Side-chain replacements in a minibinder against a bacterial GFA family protein

The target was a bacterial GFA family protein, with the sequence: MATGGCLCGAVRYEVNGPLRDVLLCHCVECRRWHGHVSASTAVTRDDLVLTQDRGLRWFRSPGSDAGARRGFCVECGSSLFWDAPGRATISIAAGTLDGRTGLRLAGHWYVSEASDYYELPDDGLPHHERSGAREGRATTAS

The starting binder was: GPNFRRFLQIDEEYEAYEEHEEDFERIYEEALRRGARTQEEARAIVEEEAPPSMNPFQQSTAAYVVYSALYARRRR

The predicted pose of the binder on its target:
């Protein structure tokens, strides 16, 4: 079992199942939302339990063909979740997990949209130009 | 066998599963036979049993999906 939450504590969660390794998304929407690339893990919806939802709000991603929405804390601004209808899994911002995660970075998506203020790392991971999510090419990490 | 597709989210994960479907199933059965109880144990089994054609991202996908299937089985 893992736990996590936003900076201020108004959103808290437990994860009662396996977490996917962390994917990095360099797309423009992710960079605008997060202030840099996103770094997300994922879990099946049944295994994510909100233990505090006082601050949780959702924002629908304007560029998502899949109808994805972004969960964030209205009190402190922390980004927590990315959620697309019709998927059995939900994405979690990896930086909101408490403590040691045991996770690894597994790849980079939308690398052609990376900004000029940084270079893509020479880390031996896959660098994908984009991700074609089955329901409209949404990124895994948005 | 288990419904591995329920754990997948992106095209590259589906492609990994579709390309290596029999390997995912074989590795799952091996992990079940060994009684893997942690994600780290499942990852180690994937690293031992994956064919050379399964690249590191595909191995990461397999470890997550195989362990998720084991985890779901034990909760029944």
């Amino acid at each position: 079992m893992a736990t996590g939450g936003c900076l201020c504590g108004a959103v808290r969660y437990e994860v009662n199942g396996p977490l996917r390794d962390v994917l990095l998304c360099h797309c423009v929407e992710c960079r605008r939302w997060h202030g840099h690339v996103s770094a997300s893990t994922a879990v099946t919806r049944d295994d994510l339990v909100l233990t505090q939802d006082r601050g949780l709000r959702w924002f629908r991603s304007p560029g998502s063909d899949a109808g994805a929405r972004r969960g964030f804390c209205v009190e402190c601004g922390s980004s927590l979740f990315w959620d697309a209808p019709g998927r059995a899994t939900i994405s979690i911002a990896a930086g909101t997990l408490d403590g040691r995660t045991g996770l690894r970075l597994a790849g980079h998506w939308y690398v052609s949209e990376a900004s000029d203020y940084y270079e893509l790392p020479d880390d031996g991971l896959p660098h994908h130009e984009r991700s074609g999510a089955r329901e409209g090419r949404a990124t895994t990490a948005s | 066998g288990p419904n591995f597709r329920r754990f997948l989210q992106i095209d590259e994960e589906y492609e990994a599963y579709e390309e290596h479907e029999e390997d995912f199933e074989r590795i799952y059965e091996e992990a079940l036979r060994r009684g893997a109880r942690t994600q780290e144990e499942a990852r180690a089994i994937v690293e031992e049993e994956a064919p050379p054609s399964m690249n590191p991202f595909q191995q990461s996908t397999a470890a997550y999906v195989v362990y998720s299937a084991l985890y779901a089985r034990r909760r029944r």

All structures and outcomes were computed rather than measured, each effect being derived by comparing predicted interfaces.

Step 1. Binder Arg6 was changed to Met and Asp11 to Ser. Arg6 had grazed target Ala88 and Thr89, while Asp11 had rested on target Gly132 and Ala133 and hydrogen-bonded to the Arg134 backbone. The replacements reduced predicted affinity. Met6 found no stable partner, Ser11 only brushed the target, and binder Gln9 and Glu12 lost contact with target Ser91 and His128, respectively. Asp11 may have steadied this edge of the interface.

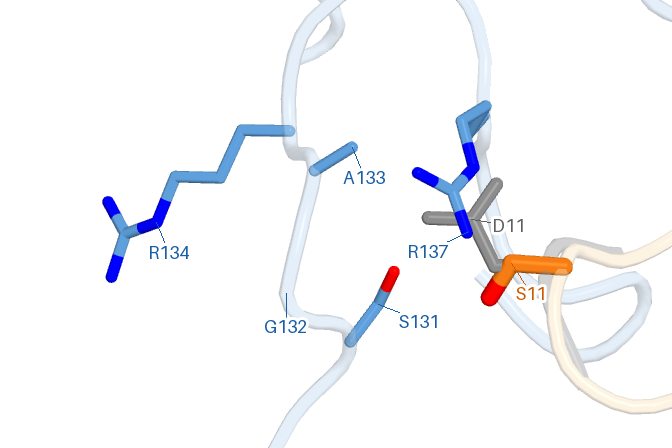
Asp11 to Ser near target Ser131 through Arg134, with the old side chain gray, the new one orange and target residues blue. Each close-up shows one of several predicted models, with close polar atoms joined by dashes; the discussion ignores those that don't recur across predictions.

Step 2. In the binder's third helix, Tyr64 was changed to Gln and Tyr67 to Trp. Both rings had lain against target Pro18, and Tyr64 also against Leu19 and Arg20. The predicted outcome was a large loss of affinity. The variant could not be placed reliably on the target, possibly because glutamine could not cover this loop as a broad ring had.

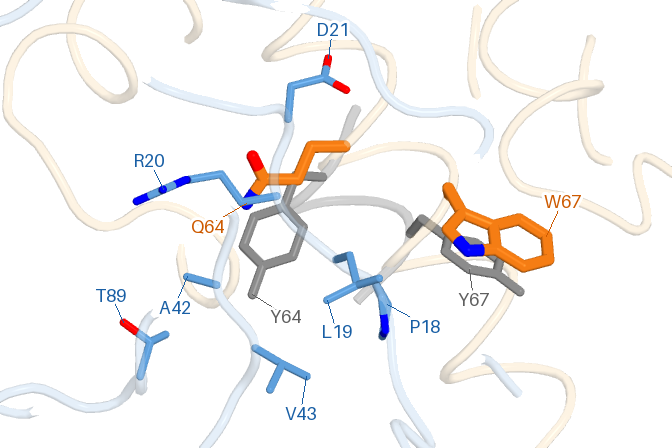
Tyr64 to Gln and Tyr67 to Trp beside target Pro18, Leu19 and Arg20.

Step 3. Binder Gln9 was changed to Phe and Gln39 to Arg. From a loop, Gln9 had hydrogen-bonded to target Arg20, Thr89, Ser91 and the Arg87 backbone; from the second helix, Gln39 had bonded to the target Leu19 backbone. The pair was a predicted improvement and became the incumbent, the design on which later steps built. Phe9 lay against target Ala88 and Thr89, while Arg39 kept the backbone bond and added a salt bridge to target Asp21. Either nonpolar packing or the new charge pair could have outweighed the lost hydrogen bonds.

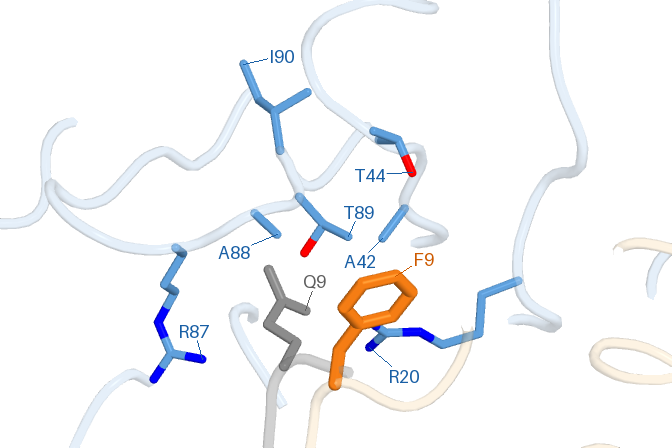
Gln9 to Phe among target Arg20, Arg87, Ala88 and Thr89.

Step 4. In the binder's third helix, Ser60 was changed to Glu and Tyr71 to His. Ser60 had hydrogen-bonded to target Asp21; Tyr71 had bonded to the target Asn16 backbone and covered Gly17 and Pro18. The replacements sharply reduced predicted affinity, and no dependable complex emerged. Glutamate may have crowded and repelled Asp21, and histidine may have been too short to reach Asn16.

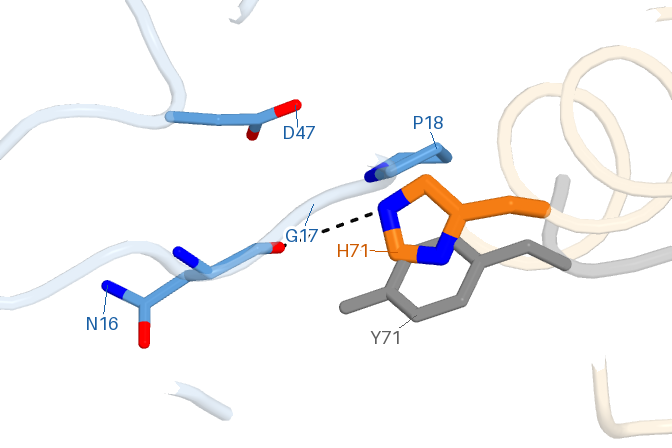
Tyr71 to His near target Asn16, Gly17 and Pro18.

Step 5. Where the binder's third helix began, Asn55 was changed to Trp and Pro56 to Phe. Asn55 had skimmed target Pro126, and Pro56 target Gly124 and Leu125. A large loss of affinity was predicted, with the binding geometry left uncertain. The rings may have lacked room, or the helix may have missed two residues well suited to starting it.

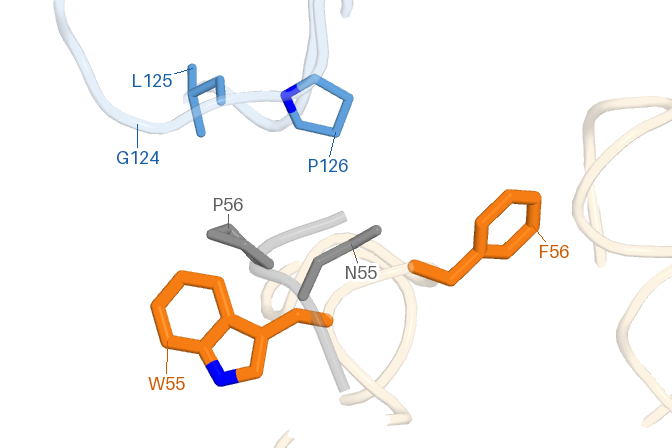
Asn55 to Trp and Pro56 to Phe, overlaid on the incumbent's pose, beside target Gly124, Leu125 and Pro126.

Step 6. Binder Phe9, which lay on target Ala88 and Thr89, was changed to Tyr, and binder Ser68, against target Pro18, to Thr. The prediction was a severe impairment. Tyr9 met target Arg20 and Thr89 and made a backbone hydrogen bond with Arg87, Thr68 stayed on Pro18, and binder Phe7 and Tyr64 gained hydrogen bonds with target Arg20. These contacts did not explain the loss.

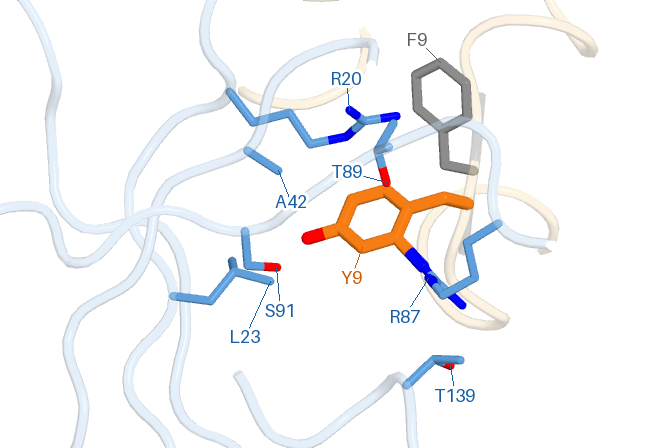
Phe9 to Tyr among target Arg20, Arg87 and Thr89.

Step 7. Binder Ile10 was changed to Ser and Tyr67 to Trp. Ile10, in a loop, had lightly touched target Arg20, Leu23 and Trp109, and Tyr67 had rested on target Pro18. The replacements lowered predicted affinity. Trp67 retained Pro18, but Ser10 now brushed target Gly132 through Arg134, and binder Phe9 bonded to Arg134, backbone to backbone. Binder Glu12 lost its hydrogen bond to target Trp109, and binder Phe57 its packing there, suggesting that the loop had rearranged at the expense of the Trp109 patch.

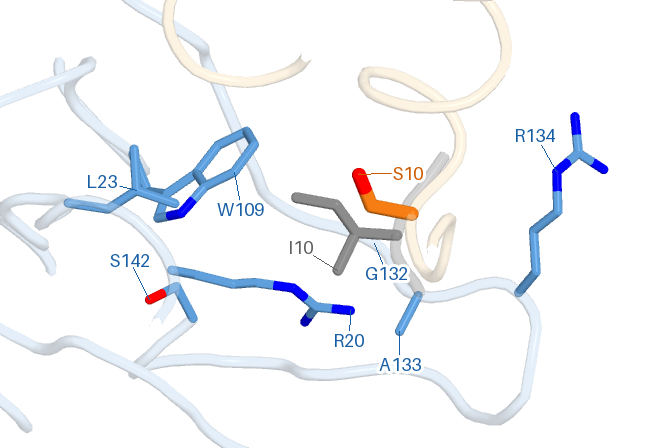
Ile10 to Ser near target Leu23, Trp109 and Gly132 through Arg134.

Step 8. Binder Ser60, hydrogen-bonded to target Asp21, was changed to Tyr, and binder Arg75, salt-bridged to target Asp47, to Lys. The computed outcome was a loss of affinity. Tyr60 lay against target Arg104 and Ala106, and Lys75 merely grazed target Asn16. The new packing apparently did not compensate for releasing both aspartates.

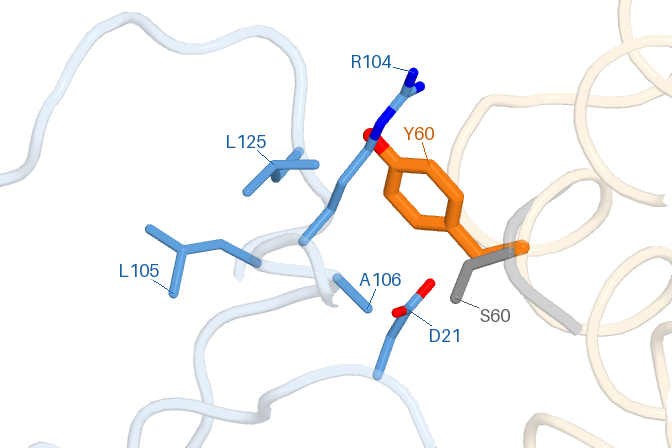
Ser60 to Tyr near target Asp21, Arg104 and Ala106.

Step 9. Binder Arg39, which had bonded to the target Leu19 backbone and paired with Asp21, was changed to Tyr. This was a predicted improvement and became the incumbent. Tyr39 hydrogen-bonded to target Asp21 and nestled against it and Leu103. Binder Glu40 gained a salt bridge to target Arg100 and contact with Gly102, although binder Arg43 lost its bridge to Asp21. Tyrosine probably suited this mixed surface by offering a hydroxyl to the carboxylate and a ring to the leucine.

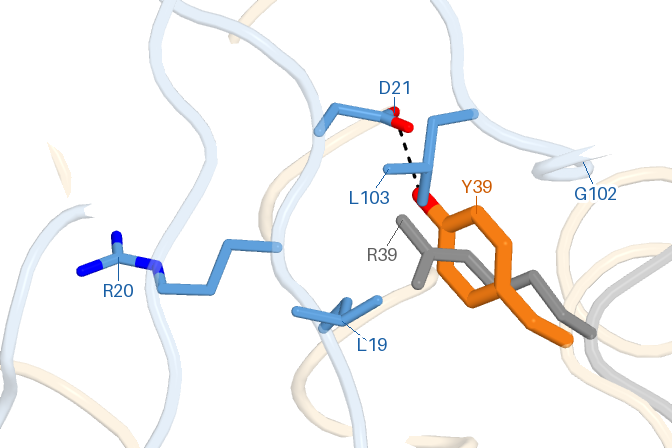
Arg39 to Tyr among target Leu19, Asp21 and Leu103.

Step 10. Binder Glu40, paired with target Arg100 and resting on Gly102, was changed to Gln. The replacement reduced predicted affinity. Gln40 only skimmed target Thr101 and Gly102, and binder Tyr39 came away from target Leu103. Since glutamine has nearly the shape of glutamate, the missing charge was the likely cause.

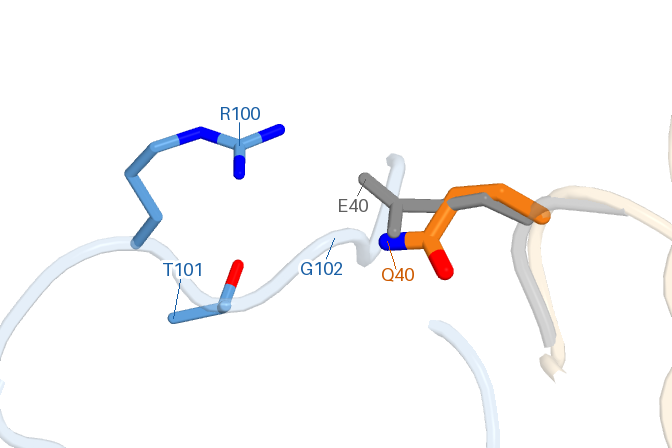
Glu40 to Gln beside target Arg100, Thr101 and Gly102.

Step 11. Binder Glu13 was changed to Ala and Phe57 to Leu. Glu13, in the first helix, had scarcely reached target Arg20, whereas Phe57, in the third, had sat against target Leu23, Ala106, Trp109 and Pro126. The predicted outcome was a large loss of affinity, without a trustworthy pose. Leucine may have been too small to fill that hydrophobic patch, though its effect was not isolated.

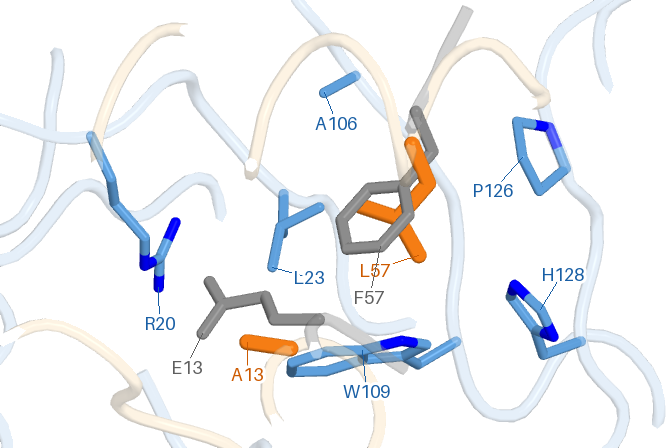
Phe57 to Leu and Glu13 to Ala near target Arg20, Leu23, Trp109 and Pro126.

Step 12. In the binder's second helix, Glu40 was changed to Asp and Arg43 to Asn. Glu40 had paired with target Arg100; Arg43 had hydrogen-bonded to the target Gly102 backbone and lain against Arg104 despite their like charges. A severe impairment was predicted, and the complex was left unresolved. Both shorter side chains may have fallen short of their partners.

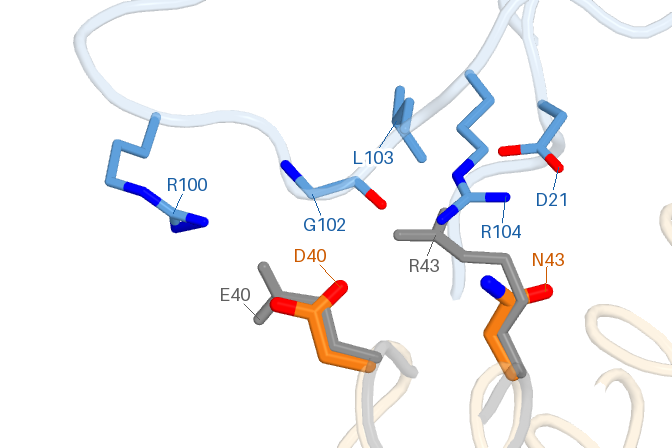
Glu40 to Asp and Arg43 to Asn, overlaid on the incumbent's pose, near target Arg100, Gly102 and Arg104.

Step 13. Binder Ser60, lying against target Asp21 and hydrogen-bonded to it, was changed to Lys. The replacement greatly reduced predicted affinity and left no reliable placement, even though its charge complemented the aspartate. With the glutamate and tyrosine variants, this suggested that the site favored a small hydrogen-bonding residue over a larger one of any charge.

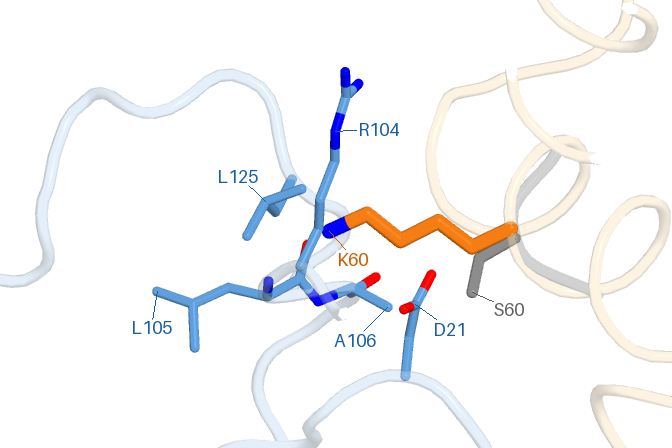
Ser60 to Lys, overlaid on the incumbent's pose, near target Asp21 and Arg104.

Step 14. Binder Arg43 was changed to Tyr and Tyr71 to Ser. Arg43 had engaged target Gly102 and Arg104, and Tyr71 target Asn16 through Pro18. A large loss of affinity was computed, and no convincing arrangement was found. Each replacement may have removed a hydrogen bond to the target backbone, and serine offered no ring to cover the proline.

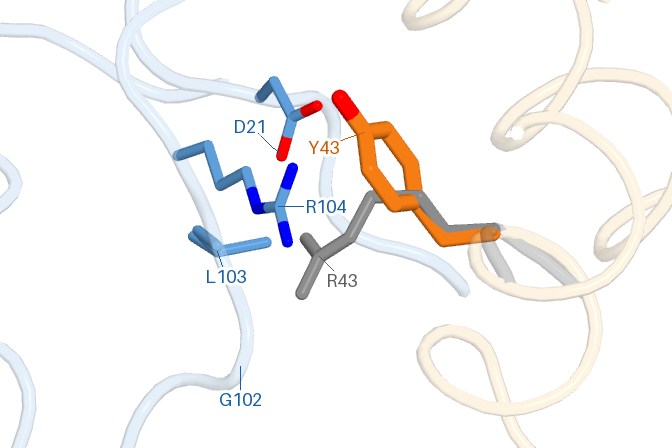
Arg43 to Tyr beside target Gly102, Leu103 and Arg104.

Step 15. Binder Phe9, on target Ala88 and Thr89, was changed to Leu, and binder Arg43, on target Gly102 and Arg104, to Val. The prediction was a severe impairment, with the binder's position in doubt. Valine's side chain cannot donate a hydrogen bond to Gly102, which may have mattered, as may the loss of the Phe9 ring.

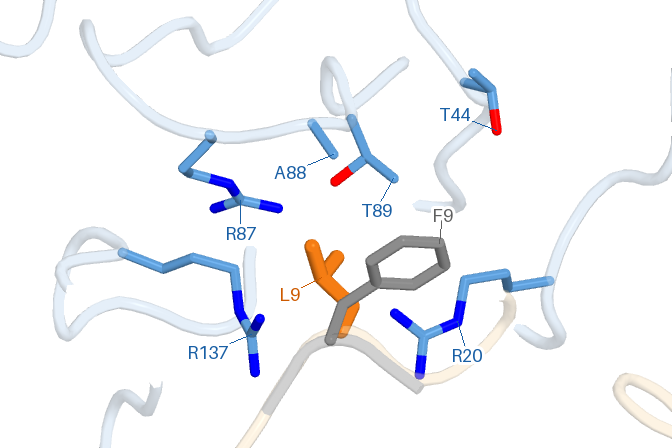
Phe9 to Leu near target Arg87, Ala88 and Thr89.

Step 16. Binder Leu8, a loop residue without lasting target contact, was changed to Gln. The replacement strongly reduced predicted affinity. Gln8 likewise found no partner, yet binder Glu40 lost its salt bridge to target Arg100. Local contacts gave no explanation; the leucine perhaps supported the binder's own fold.

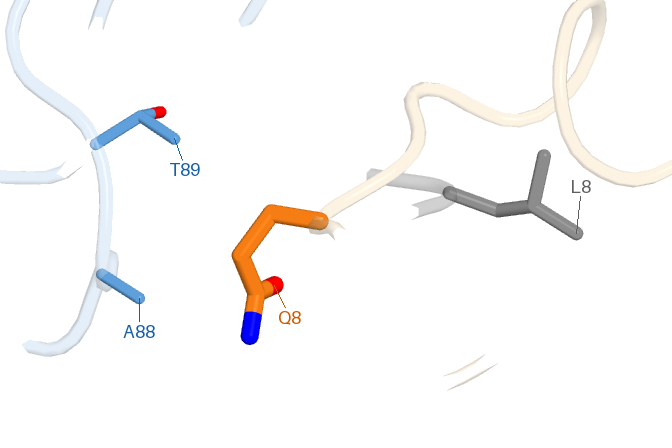
Leu8 to Gln, shown with target Ala88 and Thr89.

Step 17. Binder Glu13, in slight contact with target Arg20, was changed to Ile, and binder Phe57, seated on target Leu23, Ala106, Trp109 and Pro126, to Ala. The predicted outcome was a large loss of affinity, and no credible complex was obtained. As in step 11, an underfilled hydrophobic patch was the likely reason, although both variants also lacked Glu13.

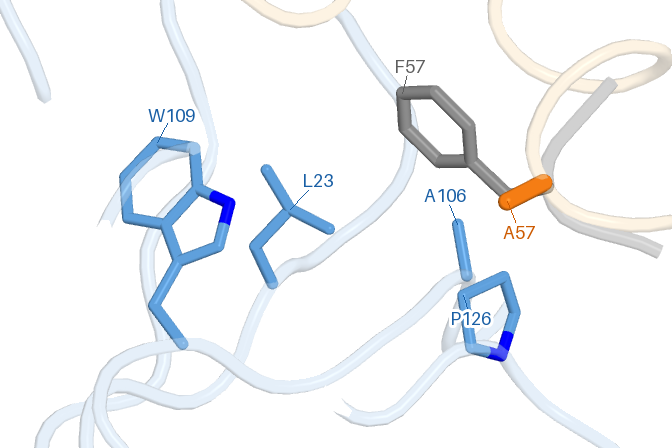
Phe57 to Ala among target Leu23, Ala106, Trp109 and Pro126.

The best design was the incumbent from step 9, carrying Gln9 to Phe and Gln39 to Tyr, the latter by way of Arg. It was predicted to bind far better than the start, through a confidently modelled interface. Its sequence was: GPNFRRFLFIDEEYEAYEEHEEDFERIYEEALRRGARTYEEARAIVEEEAPPSMNPFQQSTAAYVVYSALYARRRR

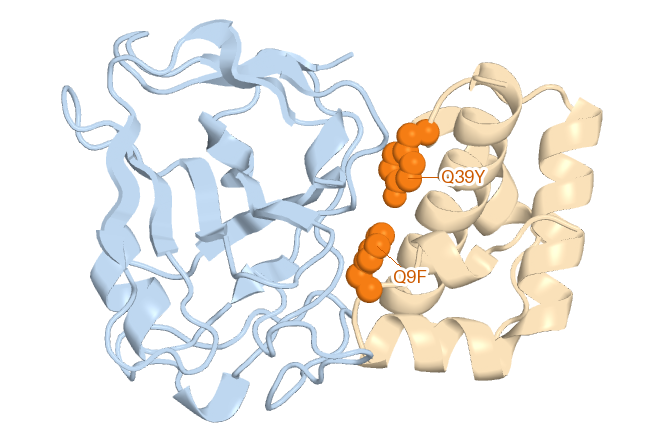
The final complex, with the target pale blue, the binder pale orange and side chains differing from the start as orange spheres.

The predictions favored aromatic binder side chains on the target's nonpolar surfaces: Phe57 on the patch around Leu23 and Trp109, Phe9 on Ala88 and Thr89, and Tyr64, Tyr67 and Tyr71 around Pro18. Target Asp21 was best served by hydroxyls, from binder Tyr39 and the small Ser60. Complementary charges joined binder Glu40, Glu47 and Arg75 to target Arg100, Arg104 and Asp47, respectively. Binder Asp11 and the long Arg43 hydrogen-bonded to the target backbone, and binder Glu12 to target Trp109. Single replacements supported the preferences at binder positions 8, 39, 40 and 60; the others rested on paired replacements or modelled contacts alone.

The predictions disfavored binder variants that enlarged Ser60, neutralized Glu40 or made Leu8 polar and, with less certain attribution, those that shrank Phe57, replaced Arg43 or the third helix's interface tyrosines, or put bulky rings at positions 55 and 56.